# Mutations in a minibinder against tetraacyldisaccharide 4'-kinase

This site on tetraacyldisaccharide 4'-kinase mixes greasy and charged chemistry. Aromatic and aliphatic side chains lie among arginines and lysines, so a binder must cover nonpolar surface while accommodating positive charge. All structures and binding outcomes here are computational estimates, and none has been measured.

Target sequence: MFISLFREYYVKIVVEGNPDIHFRIIRNVLYLLSKIYGFVVKTRIFFYKEGIFKSIRLPIPVISVGNITTGGTGKTPIVEYISRYLQERNRRVVILSRGYAANLRQEHNFPANKACNDEYLLLKENIPDIPNLLSKDRVKSGLEAIRRFKAEYVVLDDGFQHLRLTRDLNIVIIDTLNPFGYEHMVPRGMLREPLKELRRADMIILTHADQCAPDKIGFIVDRLHEFAGYIPVIETIHKPTYLESVKDGKLLDINYLKGKRVFGFCAIGNPLSFRKSIEGLGAELLGLRIFPDHHHYTSSELIALNKEMGGIQPDAIIITQKDKVKIRDNSDIWDFPLWTLKMEICIVKDYEIFENKINAILN

Starting binder, with 82 residues in three helices: DELEEYLEEVDDEFDQAYEFIDKKLGKDDPLSPLLRPFLDFMKPVIKASYIIKYWYTKLGEYLLTDEGDEEFYEAYEKAYRR

Structure prediction before any mutation:
Amino acid sequence: MFISLFREYYVKIVVEGNPDIHFRIIRNVLYLLSKIYGFVVKTRIFFYKEGIFKSIRLPIPVISVGNITTGGTGKTPIVEYISRYLQERNRRVVILSRGYAANLRQEHNFPANKACNDEYLLLKENIPDIPNLLSKDRVKSGLEAIRRFKAEYVVLDDGFQHLRLTRDLNIVIIDTLNPFGYEHMVPRGMLREPLKELRRADMIILTHADQCAPDKIGFIVDRLHEFAGYIPVIETIHKPTYLESVKDGKLLDINYLKGKRVFGFCAIGNPLSFRKSIEGLGAELLGLRIFPDHHHYTSSELIALNKEMGGIQPDAIIITQKDKVKIRDNSDIWDFPLWTLKMEICIVKDYEIFENKINAILN
Amino acid sequence: DELEEYLEEVDDEFDQAYEFIDKKLGKDDPLSPLLRPFLDFMKPVIKASYIIKYWYTKLGEYLLTDEGDEEFYEAYEKAYRR
């Protein structure tokens, strides 16, 4: 009940901008609160600029990957792509992430209501040779990366708001499916910082460029340059590549999904993009069970989902890789094929801009 | 846990700000009586703002769950395309 009321108000107030007087009054209150929050953020940025809050420069290059909106955006694939790009060029790279190392030591003892660090697990599976240091103090973990791993570069995950470390390359991700957080700060919109702060970025990476109209991409770039001045922009997609069996790791061509009746479930920050990817492959999506981002799956939940599948009789169940890392201890309970939809980042426009920016810090 | 990390960062930031005042201005400097109360006021305001943002974000995580209805999903997608 309370969640349903919140959703109704969110859509009518924030998303639609409904003109009814009751929603207008609430919207004006949220707008005022967003201006107060904006003042807080501007004051913090000003204190860093004036040296009242200290920024620390590591003795190695720092690459920041971040975004300007709230929620779990698709930053992890970009962090992975950049880290792999550096490793393939024989650079020792370490990723610095937020979090508690103690939570990882207790990974086998998950409380039912505790969010799991699925993005850490995803990176560990995909790039196991690249250290990812979880710490509340990323200055300390940055120094540890140098001392323990002889890091030559650090990649700062979700680093745009982390002003405590000086960055040498500041990359901001904008999701074309919701590029500007409705152009308002929290709680009126989804922005964590004013849009003008995008001027701190050295490069913008647009994601899901294949899932919006080409003229909308042009509008996004034009609008971006209005707020922040010229910033180089590259376009990327999450390209479906293949299916991977959760049970045994066997691979299947993504064309298998064409004409198939599938059921999906996910706990990711952009479930709409996942739906579009499944349907774009020609599947009939019988249903999509959407959990909150970072949801911790219990064995009883997964067993209940499997029982529900008995009534639906899909040809297959489809999940994301982020979901796979959360359920792999329960990989053999399923009465139906369970496939991970594998995706990779592809730069589809202006790769030379990406290459030039990265290679400038390699030198 | 994430909220605690943000609040500890604020504590560290303000500890540095107070140290800056002490080193640059000294306790007897005429500006110290003005800047310290401002910082004392801003610290809890910034912390409260992060607490509110954290809970707002957590409530937002349920916007696209399947506990909603198709009308919400369609309205969200329609507005999103703008």

Mutations always belong to the binder. Each variant is built on and compared with the baseline, the best design so far.

## Q16->D and S49->A

Q16->D with S49->A is predicted to bind better. On helix 1, D16 keeps the glutamine's hydrogen bond to the target's K54 backbone and adds a salt bridge to target R164. On helix 2, A49 covers target Y37 and V40 as serine did. The new charge pair is a plausible, though unisolated, cause. Both mutations enter the baseline.

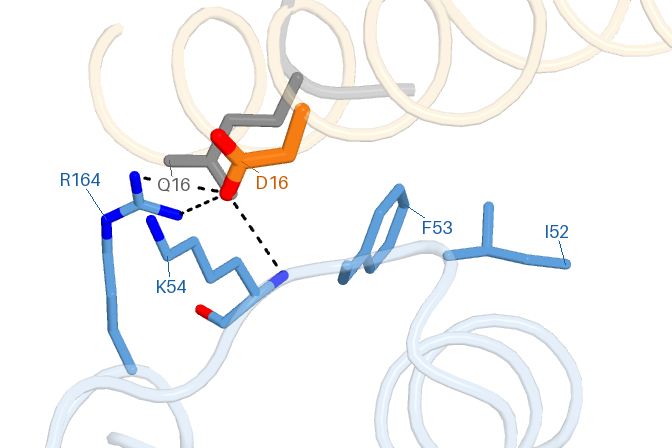
Q16->D near target K54 and R164, with the old side chain gray, the new one orange and target residues blue. Each close-up shows one of several predicted models, with close polar atoms joined by dashes; the discussion ignores those that don't recur across predictions.

## E5->D, E8->R and K53->W

Predicted affinity is lower with E5->D, E8->R and K53->W. The shorter D5 loses its salt bridge to target R98, and R8 brings positive charge beside target K136. These changes probably outweigh W53's new hydrogen bond to target Y37 and packing against target V186.

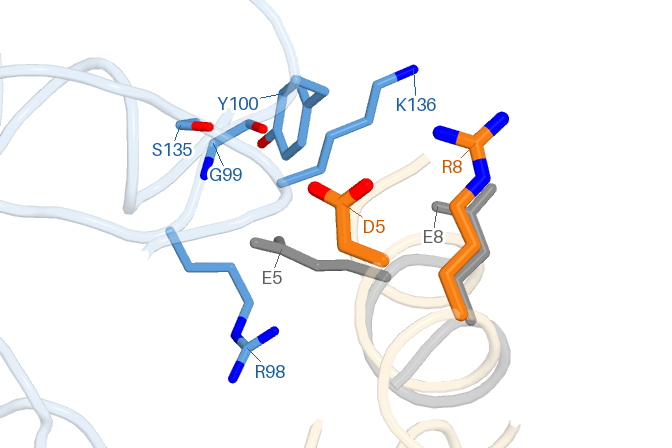
E5->D and E8->R beside target R98, Y100 and K136.

## L59->M, Y76->T and A79->R

L59->M, Y76->T and A79->R are together expected to enhance affinity. M59 preserves contact with target F6. On helix 3, T76 gives up tyrosine's contact with target L272 and hydrogen-bonds to target Y182. R79 donates hydrogen bonds to the backbone of target V14, V15 and Y182, which alanine's side chain cannot do. This network may compensate for placing R79 near target R188. All three are carried forward.

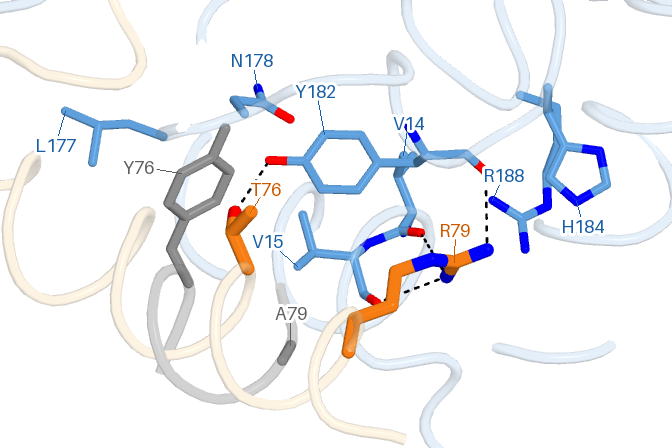
A79->R and Y76->T near target V14, V15 and Y182, with the old binder overlaid on the new pose.

## E13->D, L64->Q and Y73->W

The variant carrying E13->D, L64->Q and Y73->W ranks far lower. D13 still hydrogen-bonds to target Y48 but switches its salt bridge from target R44 to R164. Q64 loses leucine's packing against target P271, while W73 exchanges target L177 for P271. The binder's D69 also loses its bridge to target R275. No single cause can be assigned.

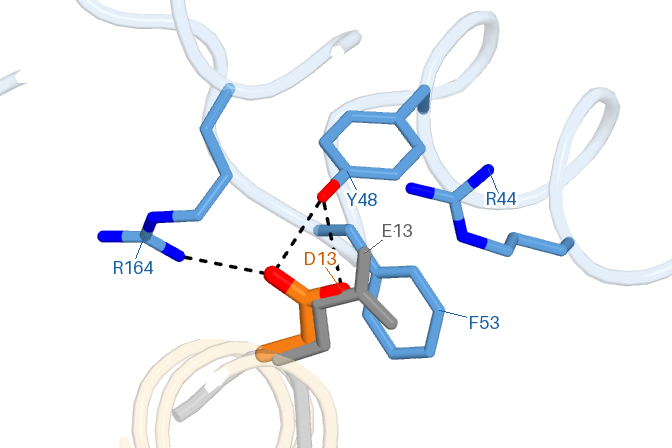
E13->D among target R44, Y48, F53 and R164.

## E5->D, K53->L and Y56->R

E5->D, K53->L and Y56->R are predicted to bind far worse, and no reliable complex emerges. In the baseline, Y56 rests against target Y10, V186 and P187, hydrogen-bonding to Y10 and the P187 and G189 backbone. A flexible cation may suit this largely nonpolar niche poorly.

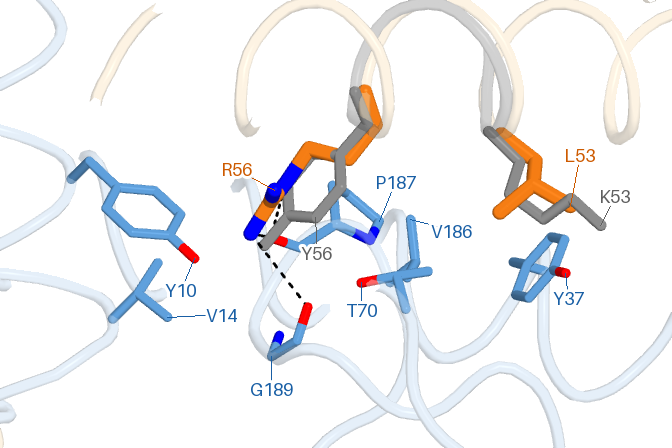
Y56->R and K53->L with target Y10, Y37, V186 and P187.

## E8->A, D16->A and K53->D

Combining E8->A, D16->A and K53->D is expected to reduce affinity sharply. The alanines remove salt bridges to target K136 and R164. D53 turns a like-charge approach to target R192 into a salt bridge, but the binder shifts, and its M42 and I46 lose target F39 and V40. The new bridge apparently cannot repay these losses.

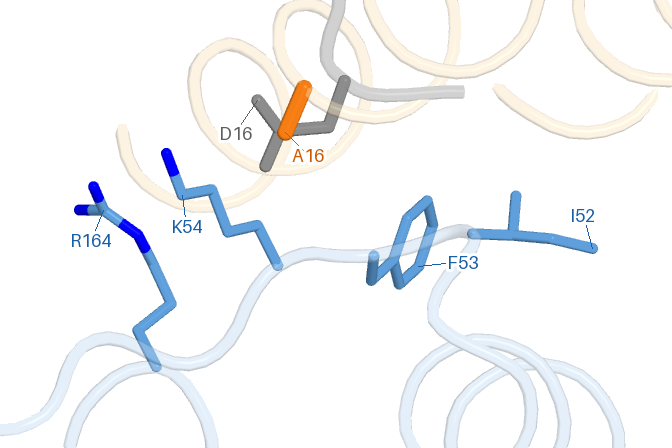
D16->A beside target K54 and R164.

## E5->D, K53->E and M59->E

With E5->D, K53->E and M59->E, predicted affinity is much lower. E53 pairs with target R192, and again the binder moves. D5 leaves target R98, while E59 abandons target F6 and finds no stable partner. A carboxylate is probably a poor substitute for methionine against an aromatic ring.

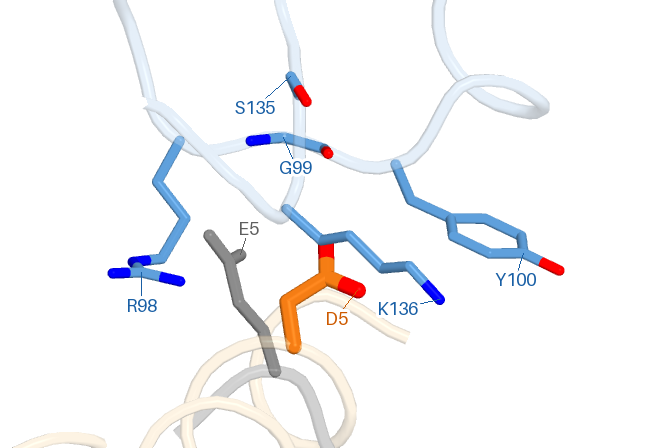
E5->D near target R98 and K136.

## E4->M, E9->N and Y56->K

E4->M, E9->N and Y56->K rank far lower, leaving the binding mode uncertain. Previously, E4 only grazed target Y100, and E9 hydrogen-bonded to target H162. Y56 had much the richest contacts, making its replacement the leading suspect.

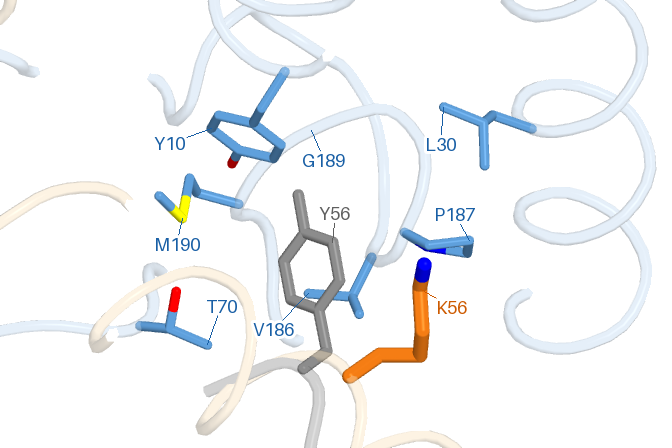
Y56->K among target Y10, V186, P187 and G189.

## Y56->H, T65->S and D69->A

Y56->H, T65->S and D69->A leave predicted affinity about the same. H56 retains the packing and the hydrogen bonds to target Y10 and P187, suggesting that a polar aromatic ring is what this niche accepts. In the loop, S65 keeps target F291 and P292 but loses R7 and I290. A69 forfeits the bridge to target R275. The baseline stands.

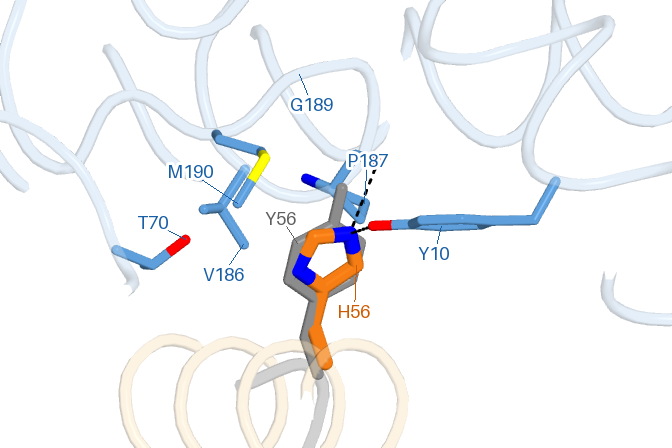
Y56->H among target Y10, V186, P187 and G189.

## E13->T, F20->Q and Y80->I

The set E13->T, F20->Q and Y80->I is predicted to bind much worse and cannot be placed with confidence. Baseline E13 engaged target R44 and Y48, F20 covered target I52, and Y80 lay against target P179, Y182 and F219. Removing a charge and two rings may weaken both ends of the interface.

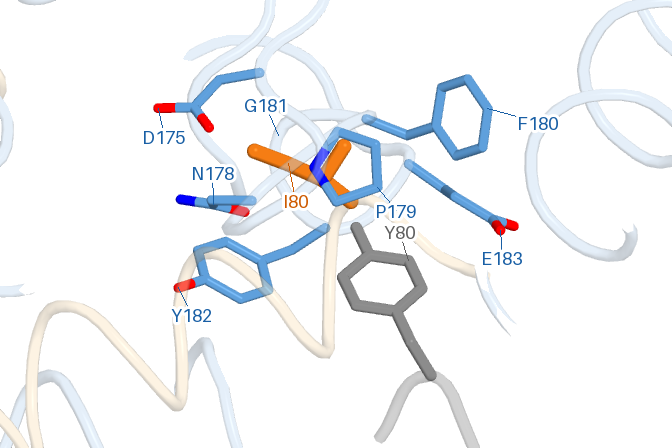
Y80->I near target P179 and Y182, with the variant overlaid on the earlier pose.

## E2->D, Y56->K and E77->A

Predicted affinity is far lower for E2->D, Y56->K and E77->A, with no dependable pose. E2 had only brushed target R98, whereas E77 bridged to target K216. A second such result with K56, alongside different mutations, strengthens the inference that this position disfavors a long cation.

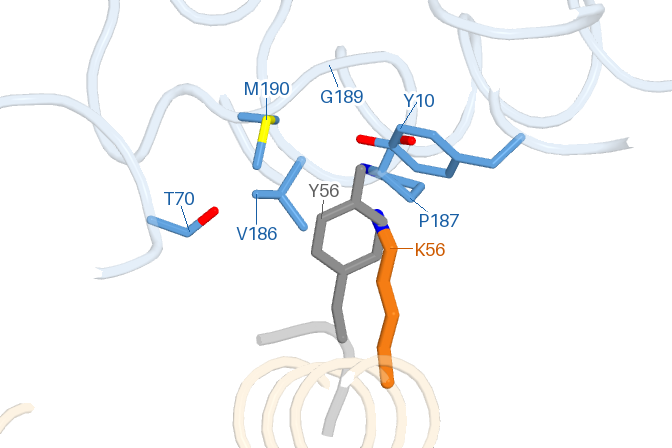
Y56->K near target Y10, V186 and P187, with the variant overlaid on the earlier pose.

## F20->W and D69->A

F20->W with D69->A ranks level with the baseline and is not retained. W20 meets target I52 just as phenylalanine did. A69 again loses the bridge to target R275 while keeping target I290, so that bridge appears dispensable.

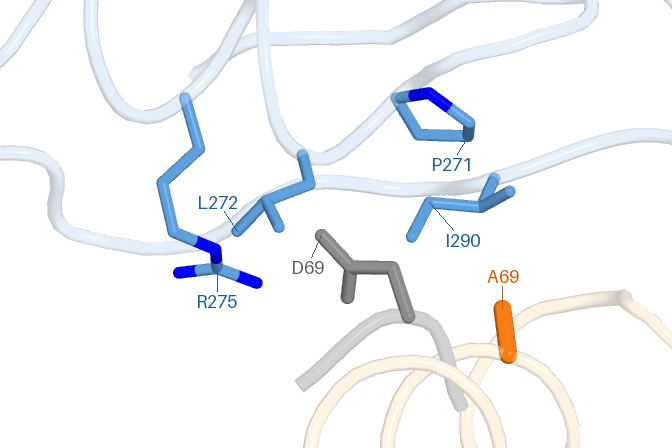
D69->A near target R275 and I290.

## V45->L, K53->L and L64->Q

V45->L, K53->L and L64->Q yield higher predicted affinity. L45, like valine, scarcely reaches target V40, and Q64 here maintains contact with target P271. L53 gives up target Y37 and packs against target R192, removing a like-charge pairing, which may explain the gain. Both L53 and Q64 appeared in much lower-ranked variants, so those losses probably involved the accompanying mutations. All three join the baseline.

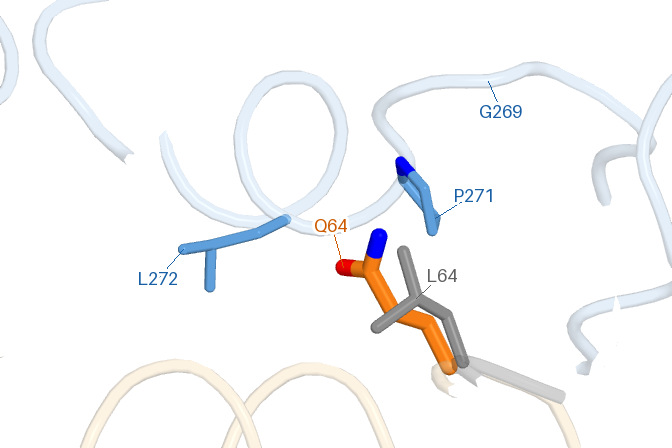
L64->Q beside target G269, P271 and L272.

## E5->D, F14->Y and Y73->W

E5->D, F14->Y and Y73->W are expected to reduce affinity greatly. D5 trades a hydrogen bond to the target's G99 backbone for one to target Y100, and Y14 stays against target F53. W73 moves from target K276 to P271, recalling its earlier placement. These modest rearrangements do not explain the size of the drop.

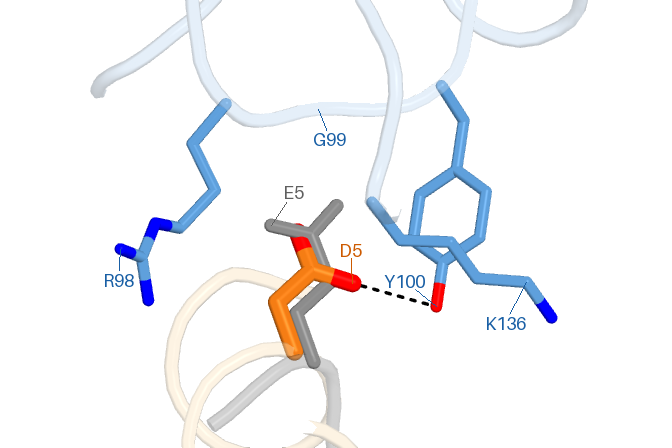
E5->D near target R98, G99, Y100 and K136.

## E5->D, Y62->E and T65->S

The combination of E5->D, Y62->E and T65->S ranks lower. D5 hydrogen-bonds to target Y100 but loses R98 and G99. E62 keeps target I3 but lacks tyrosine's contact with P292, and S65 withdraws from target I290 and F291. Hydrogen bonds to target R7 apparently do not offset the thinner packing.

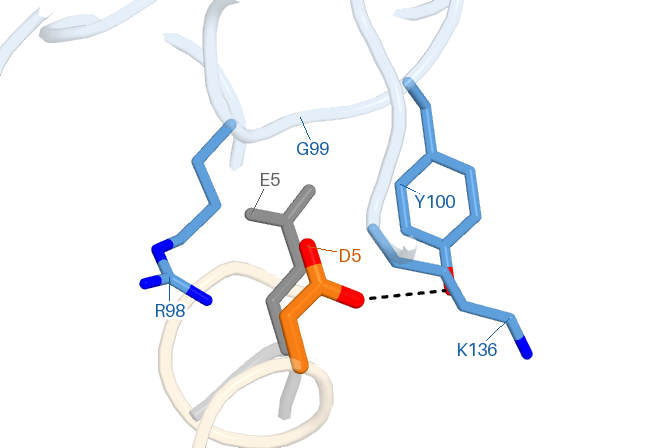
E5->D beside target R98, G99, Y100 and K136.

## What this target asks of a binder

The best design carries Q16->D, V45->L, S49->A, K53->L, L59->M, L64->Q, Y76->T and A79->R. It is predicted to bind far better than the start, with a confidently modelled interface.

Final sequence: DELEEYLEEVDDEFDDAYEFIDKKLGKDDPLSPLLRPFLDFMKPLIKAAYIILYWYTKMGEYLQTDEGDEEFYEATEKRYRR

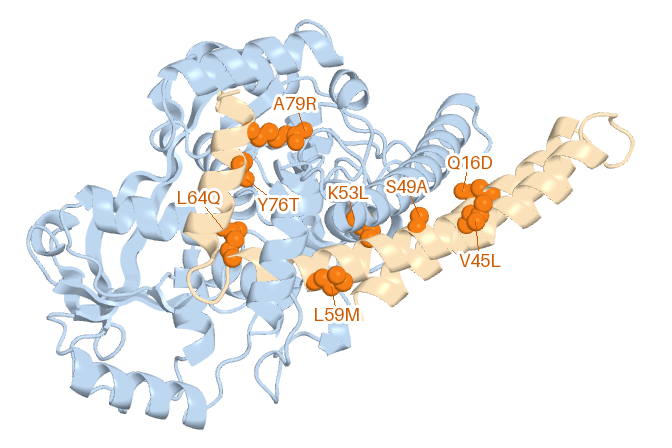
The final complex, with the target pale blue, the binder pale orange and mutated side chains as orange spheres.

On helix 1, the predictions favor acids facing the target's basic residues: E5 and E8 at K136, E9 at R98, E13 at R44 and D16 at R164. Length seems to matter, since every variant with D5 or D13 ranks lower.

On helix 2, they favor a hydrogen-bonding ring at 56, either tyrosine or histidine, with nonpolar side chains at 53 and 59. The binder's F38, M42 and I46 cover the target's hydrophobic stretch from F39 to F47, though they are never varied. On helix 3, T76 and R79 supply hydrogen bonds around target Y182, and Y80 covers target P179 and F219.

The predictions argue against lysine or arginine at 56, acids at 53 or 59, tryptophan at 73 and a cation facing target K136. Because every variant combines mutations, these preferences for single positions remain inferences.